# Fitting a minibinder to the helical face of a putative pre-16S rRNA nuclease

A lysine stood out in the binding site of this bacterial putative pre-16S rRNA nuclease. In the starting complex, it paired with two acidic side chains of a 78-residue minibinder while also lying against one of the binder's valines. All structures and outcomes here came from computational prediction, and none was measured in an experiment.

Target sequence: MRIMGLDIGSHTIGIAISDELGLTAQALKTLRRRSMDEDLRELLEIIAQFRIEKLVVGLPRNMDGTLGKQADGVLQWIKAAEKRINLPTLTWDERLSTVEASRVLLQADLSRKKRRKVIDKLAAVLILQGYLNQIRKHQNGSLPST

Starting binder: NKKRERAQRRLRRLLRRLKRKAEATDDEEEKIDLIVQALAQIQVFNYENGIPSPLENDDPEIRKLGRILMEMLRRAAQ

Here is the predicted structure of the unmutated complex.
Amino acid sequence: MRIMGLDIGSHTIGIAISDELGLTAQALKTLRRRSMDEDLRELLEIIAQFRIEKLVVGLPRNMDGTLGKQADGVLQWIKAAEKRINLPTLTWDERLSTVEASRVLLQADLSRKKRRKVIDKLAAVLILQGYLNQIRKHQNGSLPST
Amino acid sequence: NKKRERAQRRLRRLLRRLKRKAEATDDEEEKIDLIVQALAQIQVFNYENGIPSPLENDDPEIRKLGRILMEMLRRAAQ
């Protein structure tokens, strides 16, 4: 089962995909957002090409755990996308992956410009890999990982 | 802690493979994607084990691979 991870930003959509076994996430691309229709057409092409069977979308929360305007934008995006993308879709808490991505880049001593270029790719992979690791843990208690 | 050790061995093998692929490609975007995948794997493993940094891990080979991957990222990202 191939799973797609999405980081829905203001100006970009970060895209990661899993292997066919759903074990490891890798970066695929970053879309520059244009219109909902154009963005969804491109996502549907990727879904068909890789035979994606599930979406995992990062859901940004405020540091106090509440949903803010960014989370509302993502939830609205999901609601609109469900009209065109007929796949199971989950949200994944993005707070920790975004913080961890920044921590990684600060330890690499990269400039702020280089950090931004890489952060979008890293965030999508972290979202998807976090989800994949969680489902593997639950399955390993009862069934083989797939 | 046998489960953690097996997960660490799997992580080491994956990191070595991703590093070799990243070194072999001349496509800058593919190289960055492979390095990002590798760093993300370290980060998720460390986070699940209470280690906040991808450059810190109980396993010295994983620490070394993390430093190498960060240096490769610095060069590739220019």

That lysine was target K121. Binder helix 2 ran past it along target L122, V125, L126 and Q129, while the following loop and helix 3 covered target V104, A108 and L110. Every replacement was made in the binder, and each step was compared with the parent, meaning the best design up to that point.

## Along helix 2

In step 1, E48L left predicted binding essentially unchanged. The glutamate had made a hydrogen bond to target N133 and a salt bridge to target K137, whereas leucine merely rested against N133. Those polar bonds apparently added little net benefit, as is common where water competes for the same groups. The starting design remained the parent.

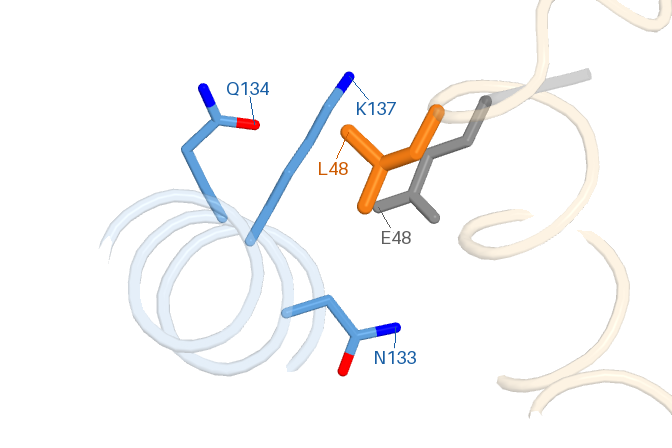
E48L beside target N133, Q134 and K137, with the old side chain in gray, the new one in orange and target residues in blue. These views use one predicted model apiece and draw its polar contacts as dashes; the text counts only contacts that most of the models share.

V36T, in step 2, was predicted to weaken binding greatly. Threonine has nearly the shape of valine and touched the same target residues, K121 and L122. The likely cost was chemical: a hydroxyl placed against a leucine and the aliphatic stem of a lysine gives up water without gaining a good partner.

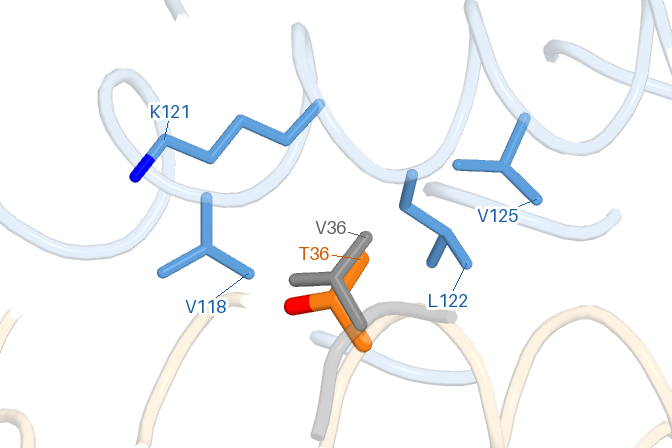
V36T among target V118, K121, L122 and V125.

Step 3 tried Q37Y, which was far inferior by the score. The glutamine had lain against target A25 and Q26 and formed a hydrogen bond to the A25 backbone. The variant could not be placed reliably, so its contacts were unknown. A rigid ring may have been unable to reproduce that close approach to the target strand.

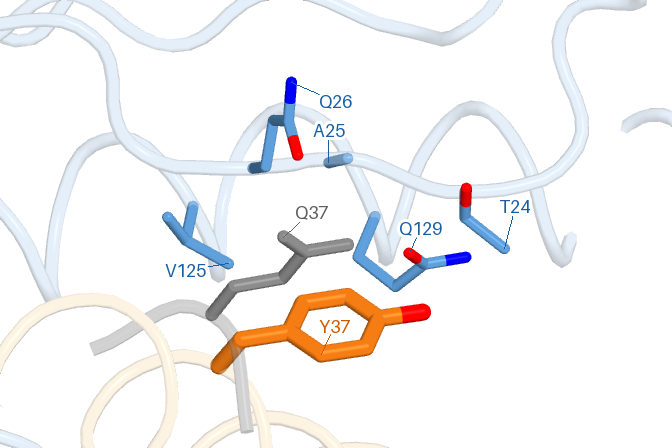
Q37Y near target T24, A25, Q26, V125 and Q129.

Step 4 combined V36I with Q41N, and predicted binding was improved. Isoleucine kept target K121 and L122 and also reached V118 and V125. The shorter asparagine lost the hydrogen bond to target Q129 but still touched it. Nearby, binder V44 gained target G130, and binder E48 stopped resting on target N133. Fuller hydrophobic packing was a plausible explanation, although this step could not separate the two replacements. Both were carried forward.

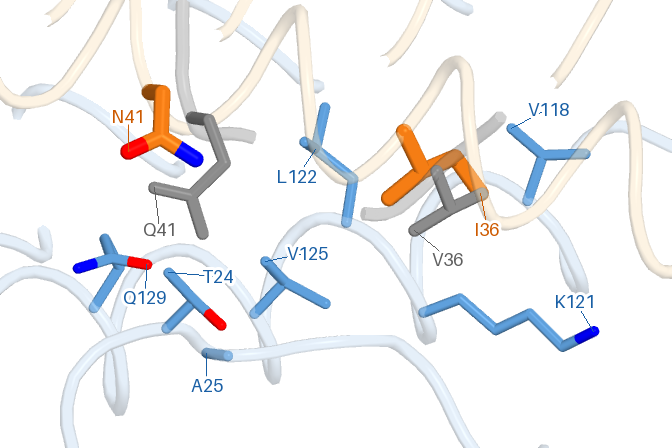
V36I and Q41N with target V118, K121, L122, V125 and Q129.

The A40G variant of step 5 was predicted to bind worse than the new parent. Alanine's methyl had sat against target V125 and L126, which glycine only grazed. Other contacts shifted, including the loss of binder L73 from target V118. Glycine probably left a small cavity, and it also tends to destabilize a helix.

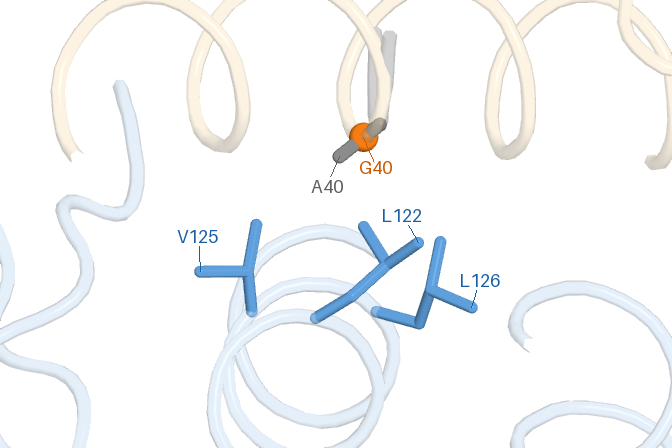
A40G facing target L122, V125 and L126.

## Helix 3 and the far end of helix 2

In step 6, V44A and R74K together were predicted to be strongly deleterious. Valine had covered target Q129, G130 and N133, of which alanine retained only Q129. On helix 3, arginine had held target D109 through a salt bridge and a hydrogen bond to its backbone. Lysine kept the charge but made neither interaction, settling against target A108. Either loss could have driven the result.

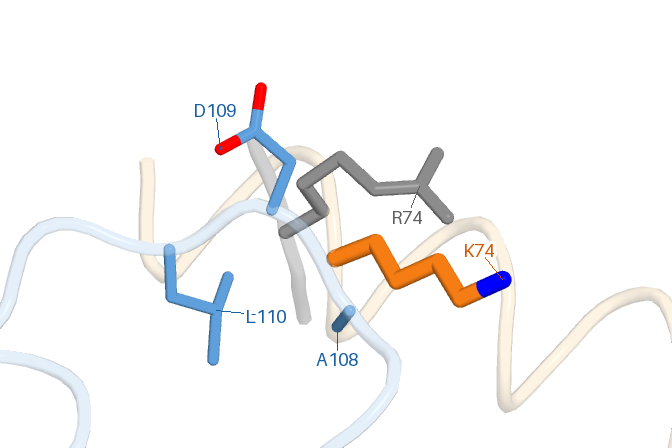
R74K beside target A108, D109 and L110.

Y47H with A77L, in step 7, was predicted to be neutral. Histidine leaned on target L96, where tyrosine had only brushed target S97 and T98. Leucine reached target L110 and V118, and its backbone bonded to target K114 in place of S111. Binder L73 lost target V118, however, so the new packing may simply have displaced old packing. The pair was not kept.

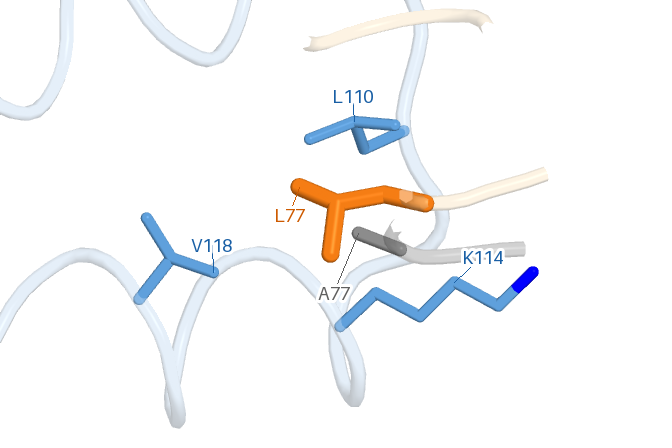
A77L with target L110, K114 and V118.

Step 8 introduced E48S and Q78E, and predicted binding was reduced. Serine gave up the salt bridge to target K137, while the terminal glutamate bonded to target K114 through its backbone. Since E48L had lost the same bridge harmlessly, that loss alone was an unconvincing explanation. Serine's small size, its lower helix propensity or the new terminal charge might have contributed.

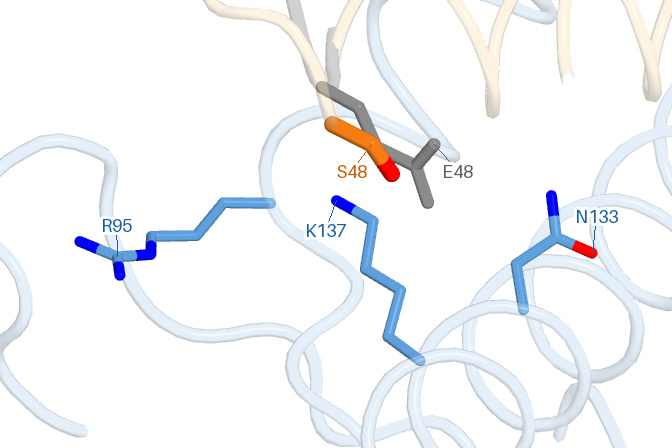
E48S near target R95, N133 and K137.

L73A made the step 9 design far inferior by the score. Leucine had spanned target L110 and V118, whereas alanine scarcely reached L110. Binder A77 picked up a contact with target L110, evidently without compensating. This single replacement suggested that helix 3 needed a substantial hydrophobic side chain to fill the space between the target's loop and helix.

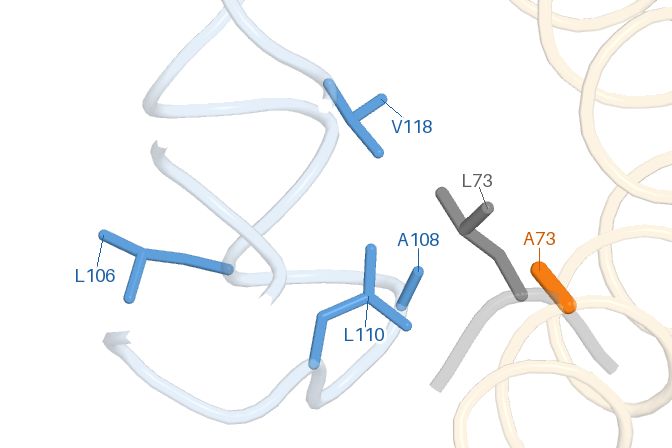
L73A among target L106, A108, L110 and V118.

Step 10 paired V44Y with A77Y and was predicted to weaken binding severely. No dependable model of the complex emerged. In the parent, binder V44 had faced target Q129, G130 and N133, and binder A77 had sat against target K114. Tyrosine may have been too bulky so close to the target helix at G130, but the second ring could also have been responsible.

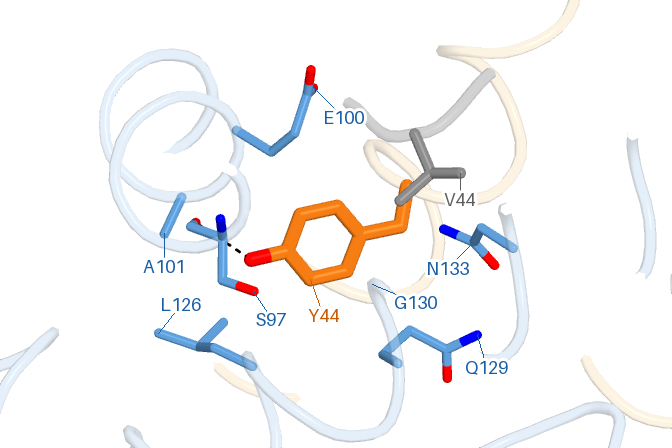
V44Y with target E100, L126, Q129, G130 and N133.

With R74A and A76V in step 11, the design was predicted to bind worse. Alanine touched target A108 but lost all of arginine's interactions with target D109, and binder L73 slipped off target V118. Position 76 only skimmed target K114 with either side chain. The arginine therefore looked like the more probable cause, consistent with step 6, although it was never replaced alone.

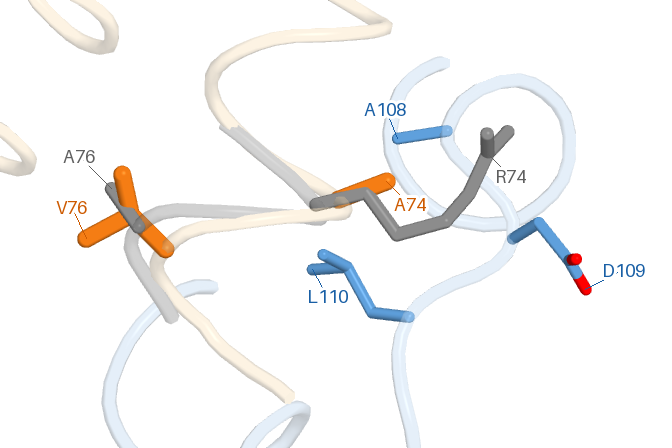
R74A and A76V, shown with target A108, D109 and L110.

Step 12, E29P plus A77V, left predicted binding about the same. Proline removed a salt bridge to target K121, while valine lay against target L110 and K114. Elsewhere, binder L39 gained target V104, binder Q43 gained a hydrogen bond to target E100, and binder L73 lost target V118. Gains may have offset losses, or binder D33 may have sufficed as the lysine's acidic partner. The parent stayed as it was.

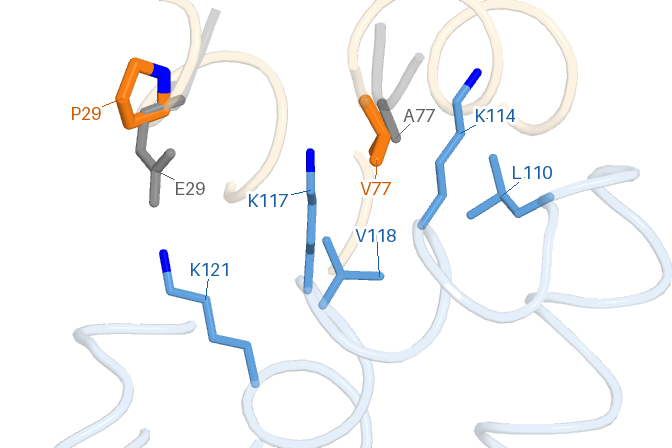
A77V and E29P with target L110, K114, K117, V118 and K121.

## The patch around target L126

V44L, in step 13, was predicted to strengthen binding. Leucine kept target Q129 and G130 and exchanged target N133 for the nonpolar L126. On helix 3, binder A77 gained target L110 as binder L73 lost target V118. The extra reach probably let leucine join the hydrophobic patch while covering the space above the glycine, and its higher helix propensity may also have helped. This design became the parent.

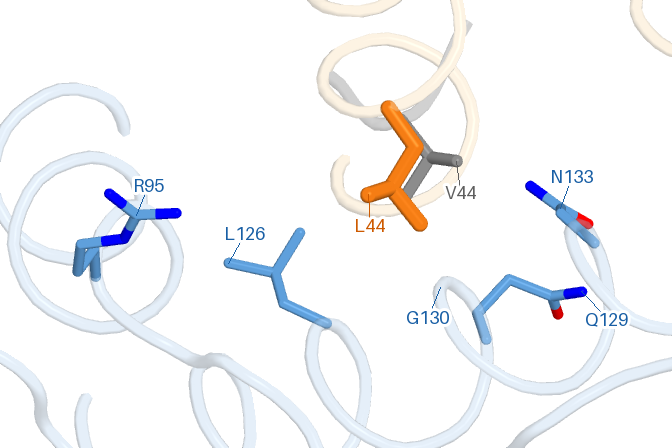
V44L against target L126, Q129, G130 and N133.

Step 14 brought L14F and Q43I, a pair predicted to be beneficial. Phenylalanine gave helix 1 a contact with target T24, where leucine had made no lasting one. Isoleucine surrendered glutamine's hydrogen bond to target E100 but stayed against E100, V104 and L126, a largely nonpolar setting that plausibly suited it. Binder E48 also regained target N133, binder L55 met target V104, and binder N41 left target Q129. Both replacements entered the parent, with their separate contributions unresolved.

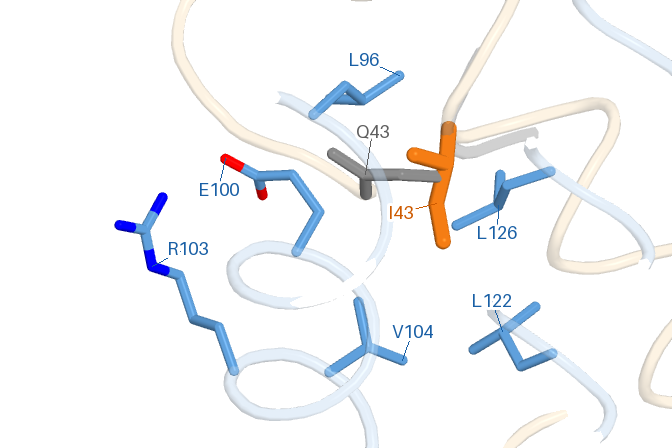
Q43I among target E100, R103, V104, L122 and L126.

## The flanks of the site and the helix 2 face

In step 15, Y47R with E48R was roughly level with the parent by the score. Position 47 traded packing against target L96 for a salt bridge to target E100. Position 48 lost its hold on target N133 and K137 and found no stable alternative. The new ion pair may have balanced the losses, or neither position mattered much.

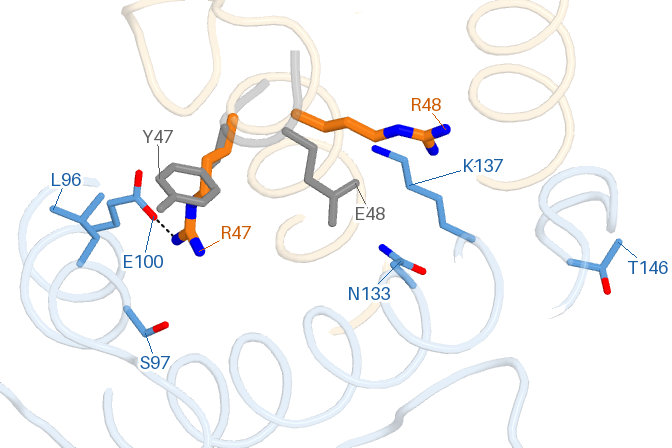
Y47R and E48R with target L96, E100, N133 and K137.

Predicted binding was again about unchanged in step 16, which combined I36V and Y47H. Valine lost target V118 but held K121, L122 and V125, while histidine preserved the contact with target L96. Binder D33 came away from target A27. Isoleucine's extra carbon thus seemed dispensable in this background, a reason for caution in crediting it with the gain at step 4.

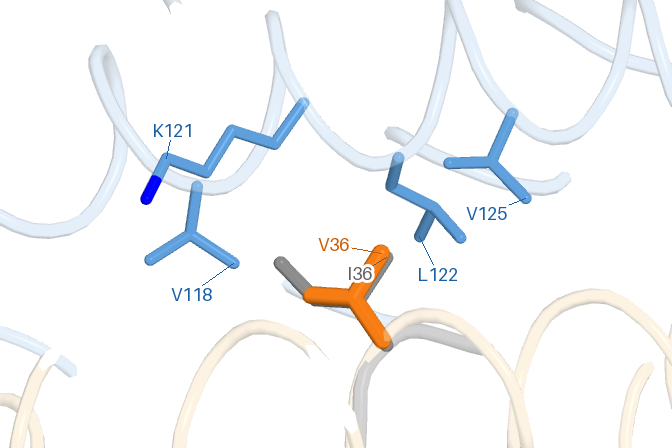
I36V facing target V118, K121, L122 and V125.

Step 17 tested Y47I and A77K, which were predicted to be neutral. Isoleucine touched target S97 and E100 as well as L96. Lysine lost alanine's contact with target L110, while the backbones of binder L73, R74 and A76 formed hydrogen bonds to target K114. The added contacts brought no evident advantage, and neither replacement was kept.

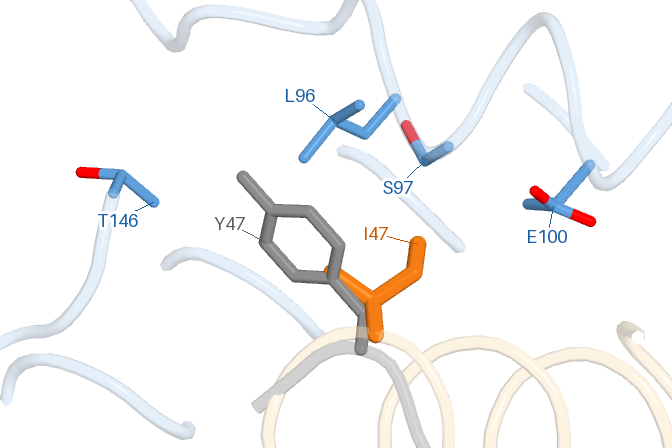
Y47I beside target L96, S97, E100 and T146.

I43N and E48R, in step 18, sharply reduced predicted binding. The variant had no trustworthy placement, so only the parent's contacts could guide interpretation. E48R had been tolerated alongside Y47R, which cast suspicion on I43N. Asparagine lacks both isoleucine's nonpolar surface for target V104 and L126 and the reach that had let the original glutamine bond to target E100.

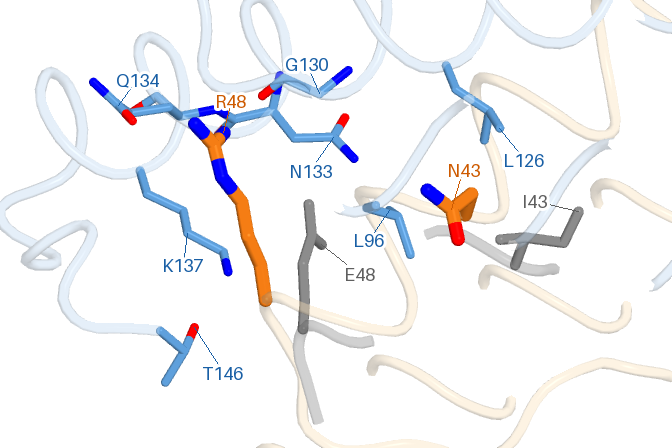
I43N and E48R laid onto the parent's pose, with target L96, L126, G130, N133 and K137.

Q78T, in step 19, made no appreciable difference to predicted binding. Both glutamine and threonine bonded to target K114 through the binder's backbone, which probably explained why the side chain mattered so little.

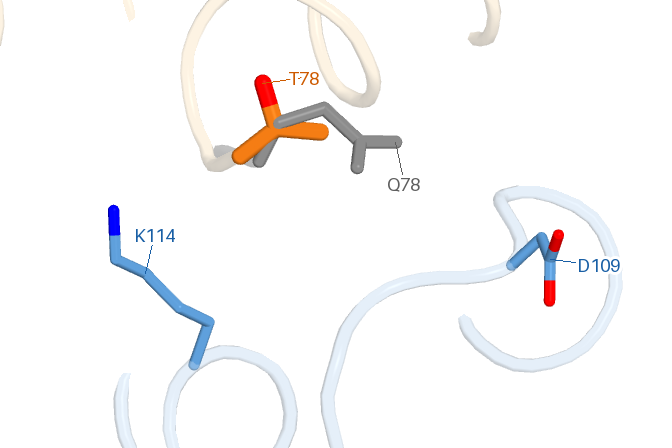
Q78T near target D109 and K114.

## The whole interface

The best design overall came from step 14 and carried L14F, V36I, Q41N, Q43I and V44L. It was far superior to the start by the score, and its interface was predicted with confidence.

Final binder: NKKRERAQRRLRRFLRRLKRKAEATDDEEEKIDLIIQALANIILFNYENGIPSPLENDDPEIRKLGRILMEMLRRAAQ

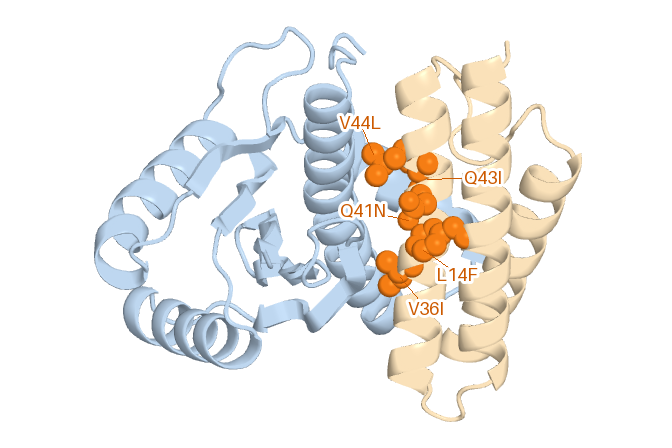
The final complex, with the target in pale blue, the binder in pale orange and side chains that differ from the start as orange spheres.

The predictions favored a closely fitted nonpolar stripe on binder helix 2, facing target V104, L122, V125 and L126. That meant valine or isoleucine at 36, alanine at 40 and leucine at 44, with isoleucine at 43 favored together with phenylalanine at 14. On helix 3, they favored leucine over alanine at 73, even though it was not among the final model's steady contacts.

The polar residues best supported were binder Q37, bonded to the target A25 backbone, and, less directly, binder R74 beside target A108 and D109. Binder E29 and D33 still paired with target K121, although E29 appeared replaceable and D33 was never varied. Binder positions 47, 48, 77 and 78 each accepted some changes without a predicted gain.

The predictions argued most clearly against a hydroxyl at 36, tyrosine at 37, glycine at 40 and truncation at 73. With the uncertainty of paired replacements, they also disfavored asparagine at 43, alanine or tyrosine at 44, losing the arginine at 74, and serine at 48 combined with glutamate at 78.